# Side-chain swaps in a minibinder for ribosomal protein L22e

A phenylalanine on a loop of the target, ribosomal protein L22e from Basidiomycota, faces helices 3 and 4 of a 94-residue minibinder.

Target sequence: MVRSSPPTHVPLASPKITSSKTAPAHKFYVDASVPVNDSVFDLAAFEKFLHDRIKVDGKPGQLGDVVSVQKEGAKIVLTSSIPFSKRYLKYLTKKHLKKNSFENFLRVVATSKDTYSLKYFKVDQDEAEDEELA

Starting binder: NMFEKIRRYLKEILSVIQGSENPDSDEVIRMLEDMVRNVDIEADENVGKGLNSVMDKKKEIMNASEEEKKALLKQLALMIMLLLKLLDRIIAHQ

This is the structural model for those sequences.
Amino acid sequence: MVRSSPPTHVPLASPKITSSKTAPAHKFYVDASVPVNDSVFDLAAFEKFLHDRIKVDGKPGQLGDVVSVQKEGAKIVLTSSIPFSKRYLKYLTKKHLKKNSFENFLRVVATSKDTYSLKYFKVDQDEAEDEELA
Amino acid sequence: NMFEKIRRYLKEILSVIQGSENPDSDEVIRMLEDMVRNVDIEADENVGKGLNSVMDKKKEIMNASEEEKKALLKQLALMIMLLLKLLDRIIAHQ
Repeated sequence: MVRSSPPTHVPLASPKITSSKTAPAHKFYVDASVPVNDSVFDLAAFEKFLHDRIKVDGKPGQLGDVVSVQKEGAKIVLTSSIPFSKRYLKYLTKKHLKKNSFENFLRVVATSKDTYSLKYFKVDQDEAEDEELA
Repeated sequence: NMFEKIRRYLKEILSVIQGSENPDSDEVIRMLEDMVRNVDIEADENVGKGLNSVMDKKKEIMNASEEEKKALLKQLALMIMLLLKLLDRIIAHQ
């Protein structure tokens, strides 16, 4: 997608494939600060997993300019100019946890409209942070 | 109590894994099997799921080549550390 937006000004847009639109259609986060700060989670490995497994036009590992996966501190920032569901990000995050045998130690919790967080399983006192529909 | 018993086993196993550059995988496997024989793995749902994951990793180690065992033992140690964090939280709330 090239810049097709407000063109009446001096052209300052450059034709670049990484600029999928004047604003990204979707932006999501995976906050892994809890396990990263405890040194039990490798964020770089997770970033690579997402690069390798996200499918664009049915082909994994070919993100091109339409999907961007970046690290920001202890978070993953995903931007997409194509339709991309928050649930698909949850699915891939859970798949990564399963691959690393962490699926019964870390859970993927929706902490806001655009964010998942990795958290330890709760002890039996407080289940209030499960905000995602079952 | 049962959670402190599980915690003690897991700490001993972790000590064996972390006490050597080349831990004895057969000793680790034996210690895991001994633990499961002596504890109630269904005492808590989340602890039980964690212990089952640890025992599944044990099976991977048993079937792995010698080249793979070192990496699998490191992953097992991380899983044990995660499970110990859960147990510490349970024991602190008793």

That residue is the target's Phe105. The structures and binding effects below, however plausible, are computed rather than measured. Every swap is in the binder, and each variant is built from and compared with the best design so far, called the template.

## N46D

Can the N46D variant out-bind the template?

Result: No, it is predicted to tie, so the template stands. On helix 3, Asn46 touches target Phe121 and hydrogen-bonds to the Lys122 backbone. Aspartate instead forms a salt bridge with Lys122, apparently an even trade.

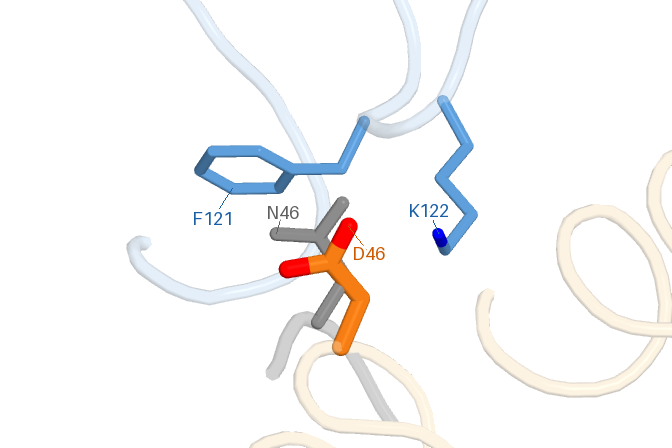
N46D beside target Phe121 and Lys122, with the old side chain gray, the new one orange and target residues blue. Only one of the repeated predictions is pictured each time, with dashes for its possible hydrogen bonds; the description keeps to bonds found in a majority of the models.

## K85R

Hypothetically, would K85R make binding worse or better?

Result: Neither, as modelled, and Lys85 stays. On helix 4, both positive side chains lie against target Tyr120 and form a salt bridge with Asp38.

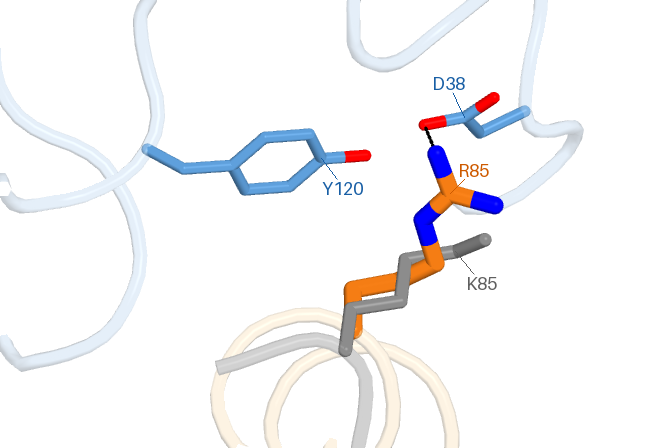
K85R with target Asp38 and Tyr120.

## H93I

What does H93I do to binding?

Result: Nothing notable; predicted binding holds steady and the template is unchanged. His93, at the end of helix 4, touches target Val123. Isoleucine finds no lasting partner, suggesting that this contact matters little.

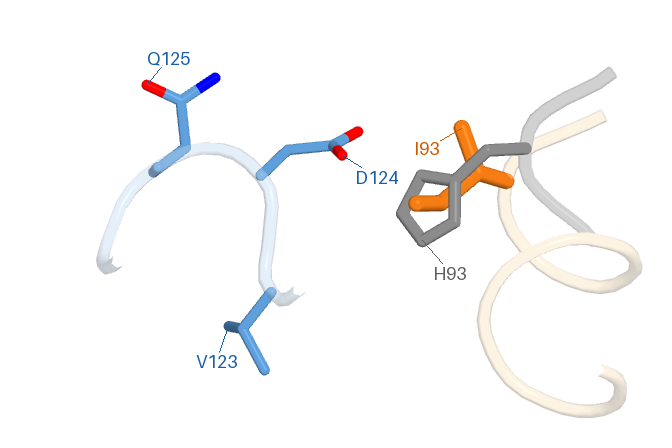
H93I near target Val123, Asp124 and Gln125.

## R89E and I90F

Can a variant with R89E and I90F beat the template?

Result: No, it is predicted to fall short. On helix 4, Arg89 hydrogen-bonds to the backbone of target Phe121, and Ile90 touches Val123. The variant cannot be placed reliably, so contacts do not explain the loss or single out either swap.

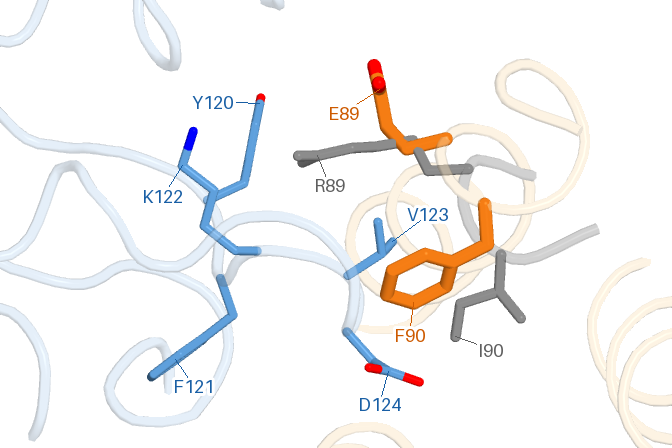
R89E and I90F overlaid on the template's pose, near target Phe121, Lys122 and Val123.

## I90L

Would I90L make binding worse or better?

Result: Neither, by prediction, so Ile90 remains. The similarly sized leucine still meets target Val123. The binder's Arg89 now touches that valine too, with no evident benefit.

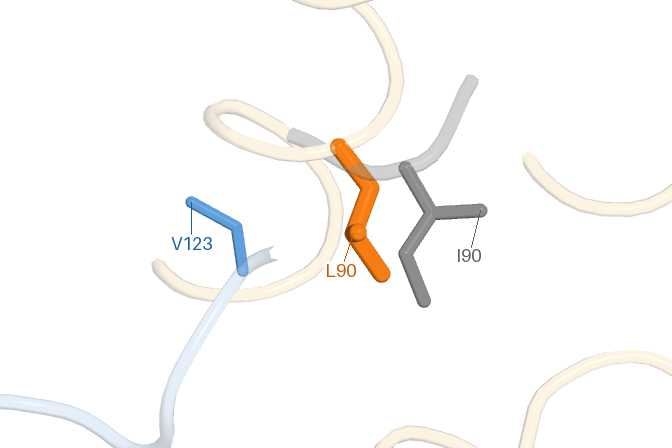
I90L beside target Val123.

## L82M

What does L82M do to binding?

Result: It greatly strengthens predicted binding and joins the template. On helix 4, Leu82 sits among target Val40, Phe102, Phe105 and Tyr120. Methionine keeps these neighbours and also reaches Leu106, so its longer, flexible chain probably fills this hydrophobic pocket better.

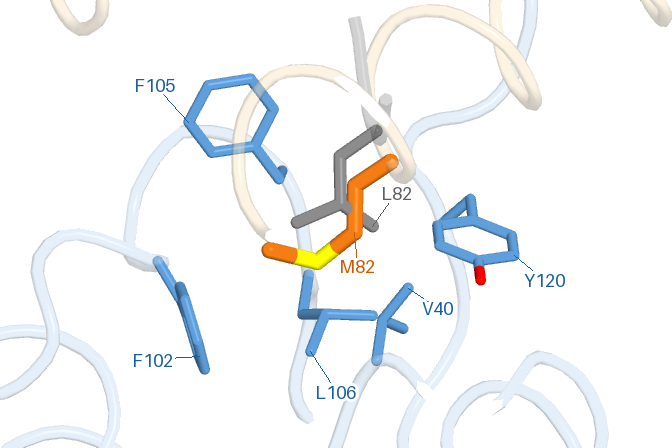
L82M among target Val40, Phe102, Phe105, Leu106 and Tyr120.

## M82E

Can the M82E variant out-bind the template?

Result: No, it falls far short in the prediction. No dependable bound structure emerges, but burying a charge in the oily pocket that holds Met82 is likely to be costly.

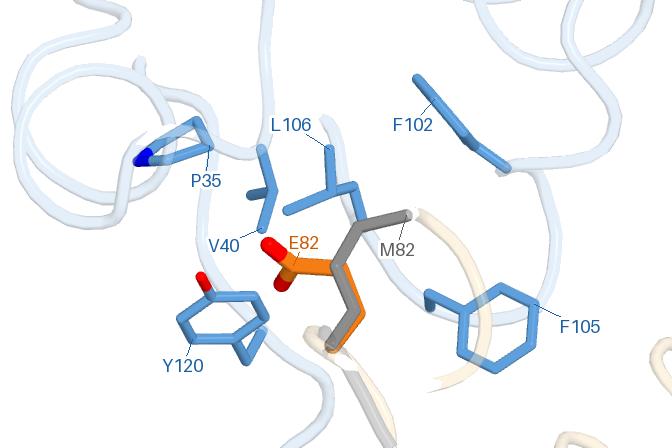
M82E overlaid on the template's pose, among target Val40, Phe102, Phe105, Leu106 and Tyr120.

## K57N and K85L

Hypothetically, would K57N with K85L make binding worse or better?

Result: Far worse, as computed. On helix 3, Asn57 loses lysine's hydrogen bond to target Ser101. Leu85 still touches target Tyr120 but gives up the Asp38 salt bridge. Either loss, or both, could be responsible.

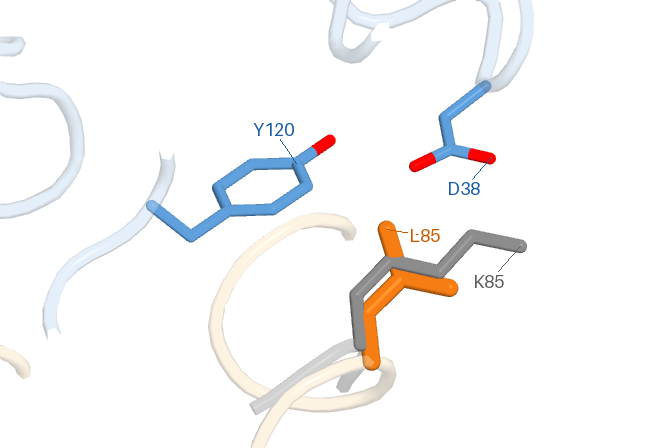
K85L with target Asp38 and Tyr120.

## M79L

What does M79L do to binding?

Result: It sharply weakens predicted binding. On helix 4, leucine touches target Ser101, Phe102 and Phe105 just as methionine does, although the binder's Lys85 loses contact with target Tyr120. The contacts hardly explain so large a drop; perhaps a branched chain fits poorly here.

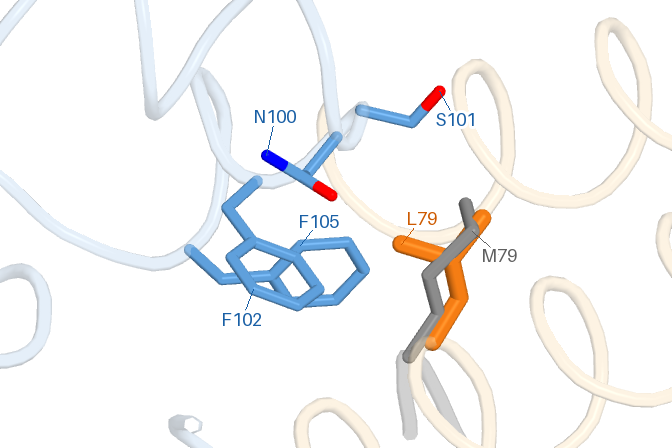
M79L near target Asn100, Ser101, Phe102 and Phe105.

## K85M

Can the K85M variant bind more tightly than the template?

Result: No, its modelled binding is weaker. Methionine still rests against target Asp38 and Tyr120 but cannot form the salt bridge. Since arginine ties with lysine here, the positive charge seems to be what counts.

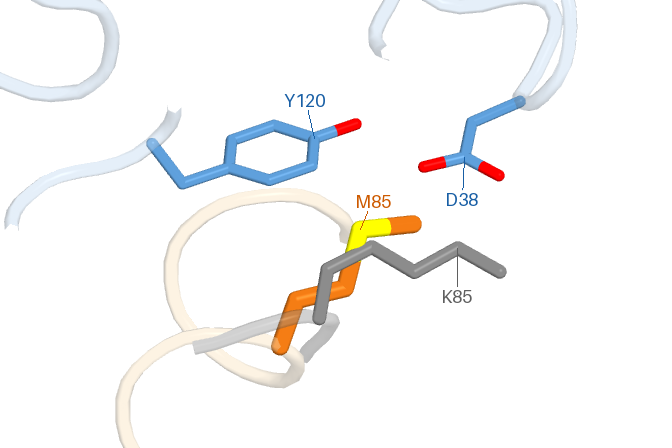
K85M beside target Asp38 and Tyr120.

## G50Y and V54A

Would G50Y with V54A make binding worse or better?

Result: Far worse, by prediction. On helix 3, Gly50 and Val54 only graze target Phe105. Tyr50 meets target Asn104, Phe105 and Phe121 and hydrogen-bonds to the Asn104 backbone, while Ala54 makes no stable contact. The binder's Asn46 and Lys49 lose their contacts, perhaps displaced by the ring, though the swaps' effects cannot be separated.

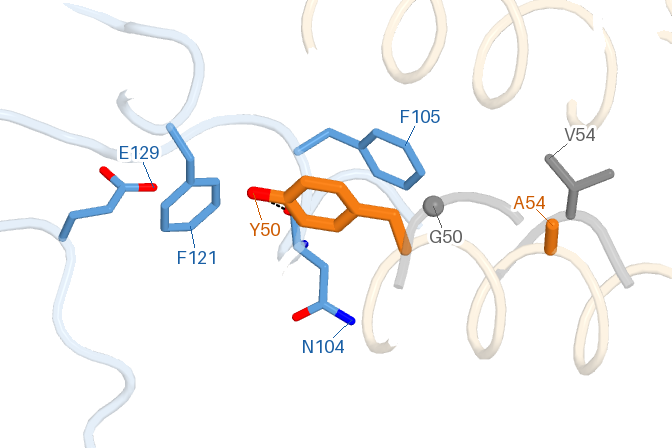
G50Y and V54A near target Asn104, Phe105 and Phe121.

## L86I

What does L86I do to binding?

Result: It strengthens predicted binding by a wide margin and is carried forward. On helix 4, Leu86 only brushes target Phe121 and Val123, whereas isoleucine settles against Phe105 and Tyr120. Branching nearer the backbone seems to put the same bulk where these rings can meet it.

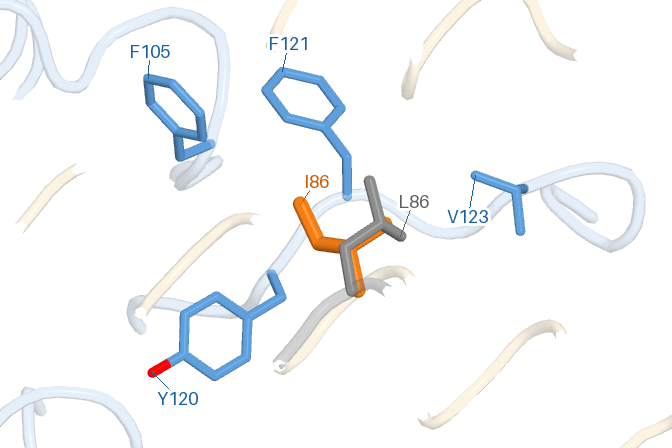
L86I among target Phe105, Tyr120, Phe121 and Val123.

## L83V

Can the L83V variant out-bind the template?

Result: No, it is predicted to fall far short. Either side chain touches target Phe105 from helix 4, but with valine the binder's Met79 loses target Phe102. The shorter chain may unsettle the surrounding packing.

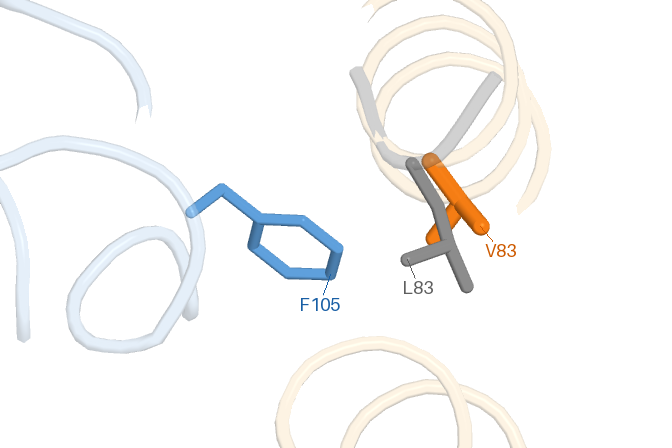
L83V beside target Phe105.

## S53D

Hypothetically, would S53D make binding worse or better?

Result: Worse, as modelled. On helix 3, Ser53 hydrogen-bonds to target Asn104 and touches Phe105. Aspartate keeps both interactions and adds packing against Asn104, so the contacts leave the decline unexplained. A charge beside the ring may be unfavorable.

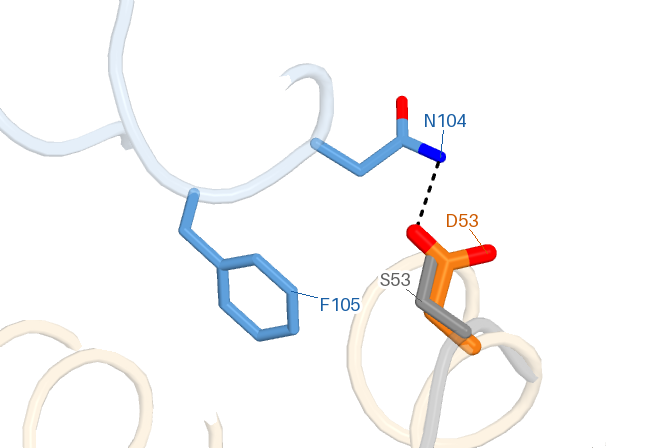
S53D with target Asn104 and Phe105.

## M79T

What does M79T do to binding?

Result: It greatly weakens computed binding. Threonine keeps target Phe105 but loses Ser101 and Phe102. The binder's Gln75 also loses its hydrogen bond, and Leu78 parts from target Val40 and Phe102. As leucine fares badly too, position 79 seems to need methionine's unbranched reach.

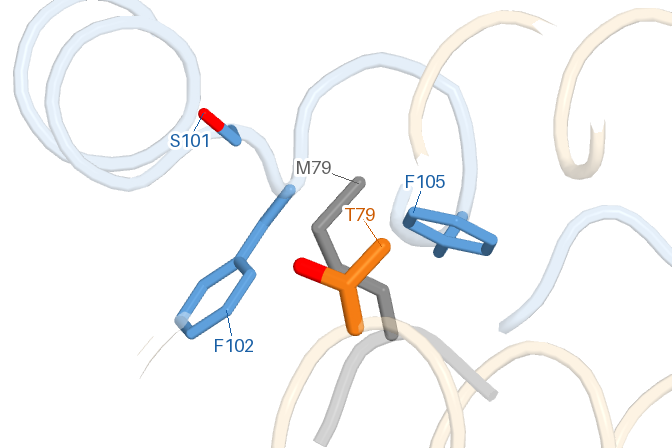
M79T near target Ser101, Phe102 and Phe105.

## M82W

Can the M82W variant beat the template?

Result: No, its predicted binding is far weaker. Its placement on the target is uncertain, but tryptophan's rigid rings are probably too bulky for the pocket that Met82 occupies.

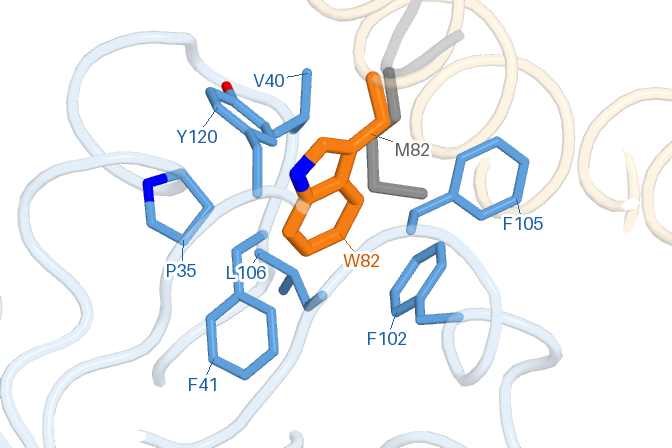
M82W overlaid on the template's pose, among target Val40, Phe102, Phe105, Leu106 and Tyr120.

## Q75S and M82I

Would Q75S with M82I make binding worse or better?

Result: Far worse, by prediction. On helix 4, Ser75 lacks glutamine's hydrogen bond to the backbone of target Asn100. Ile82 stays in the pocket but, like leucine, misses target Leu106. Both shorter chains may contribute.

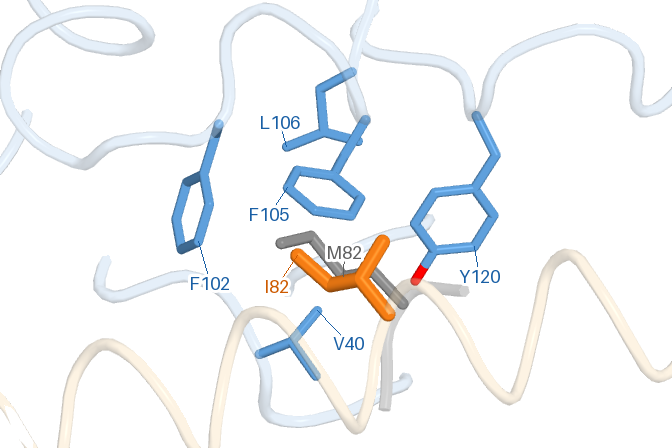
M82I among target Val40, Phe102, Phe105, Leu106 and Tyr120.

## G50V

What does G50V do to binding?

Result: It severely weakens modelled binding. Valine presses on target Phe105, which glycine only skims, but the binder's Asn46, Gln75 and Leu83 lose interactions with target Phe121, Asn100 and Phe105, respectively. Bulk here may wedge the proteins apart, as the Tyr50 variant also suggests.

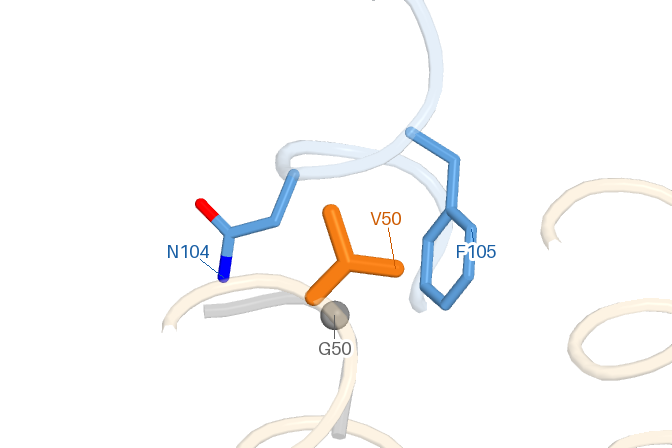
G50V beside target Asn104 and Phe105.

## Q75N and R89Y

Can a variant with Q75N and R89Y out-bind the template?

Result: Yes, it is predicted to, and both swaps are kept. Asn75 preserves the hydrogen bond to the backbone of target Asn100. The template's Arg89 lies against target Lys122, a like charge, whereas neutral Tyr89 rests on Lys122 and Val123. The binder's Asn46 and Ile86 also gain contact with that lysine. Reduced repulsion is a plausible reason, but neither swap is tested alone.

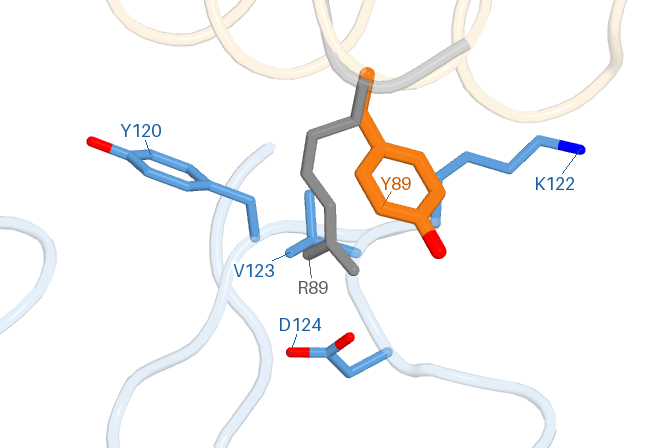
R89Y near target Tyr120, Lys122, Val123 and Asp124.

## The design with Q75N, L82M, L86I and R89Y

The best design overall carries these swaps. It has a confidently modelled interface and is predicted to bind far better than the start.

Final binder: NMFEKIRRYLKEILSVIQGSENPDSDEVIRMLEDMVRNVDIEADENVGKGLNSVMDKKKEIMNASEEEKKALLKNLALMIMMLLKILDYIIAHQ

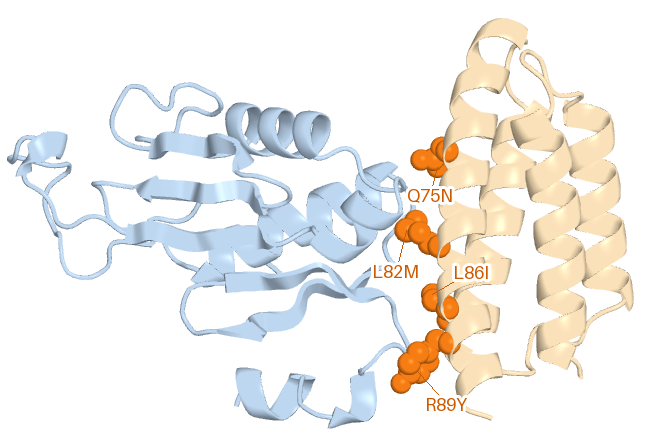
The whole final complex, with the target pale blue, the binder pale orange and side chains that differ from the start as orange spheres.

## What this target wants from a binder

The predictions favor a closely fitted hydrophobic surface around target Phe105. On the binder, that means methionine at 82 reaching target Leu106, methionine at 79, leucine at 83 and isoleucine at 86. Shape appears to matter as much as oiliness, since even conservative swaps here shift predicted binding greatly. On helix 3, glycine at 50 and serine at 53 are preferred.

Around this core, the predictions favor a positive side chain at binder position 85, facing target Asp38. An amide at 75 bonded to target Asn100 and a tyrosine at 89 beside target Lys122 also do well, though the evidence comes only from paired swaps. Binder positions 46, 90 and 93 tolerate the single swaps tried.

The modelled results argue against a negative charge or large ring at 82, shorter branched chains at 79, 82 or 83, added bulk at 50, aspartate at 53 and a neutral side chain at 85.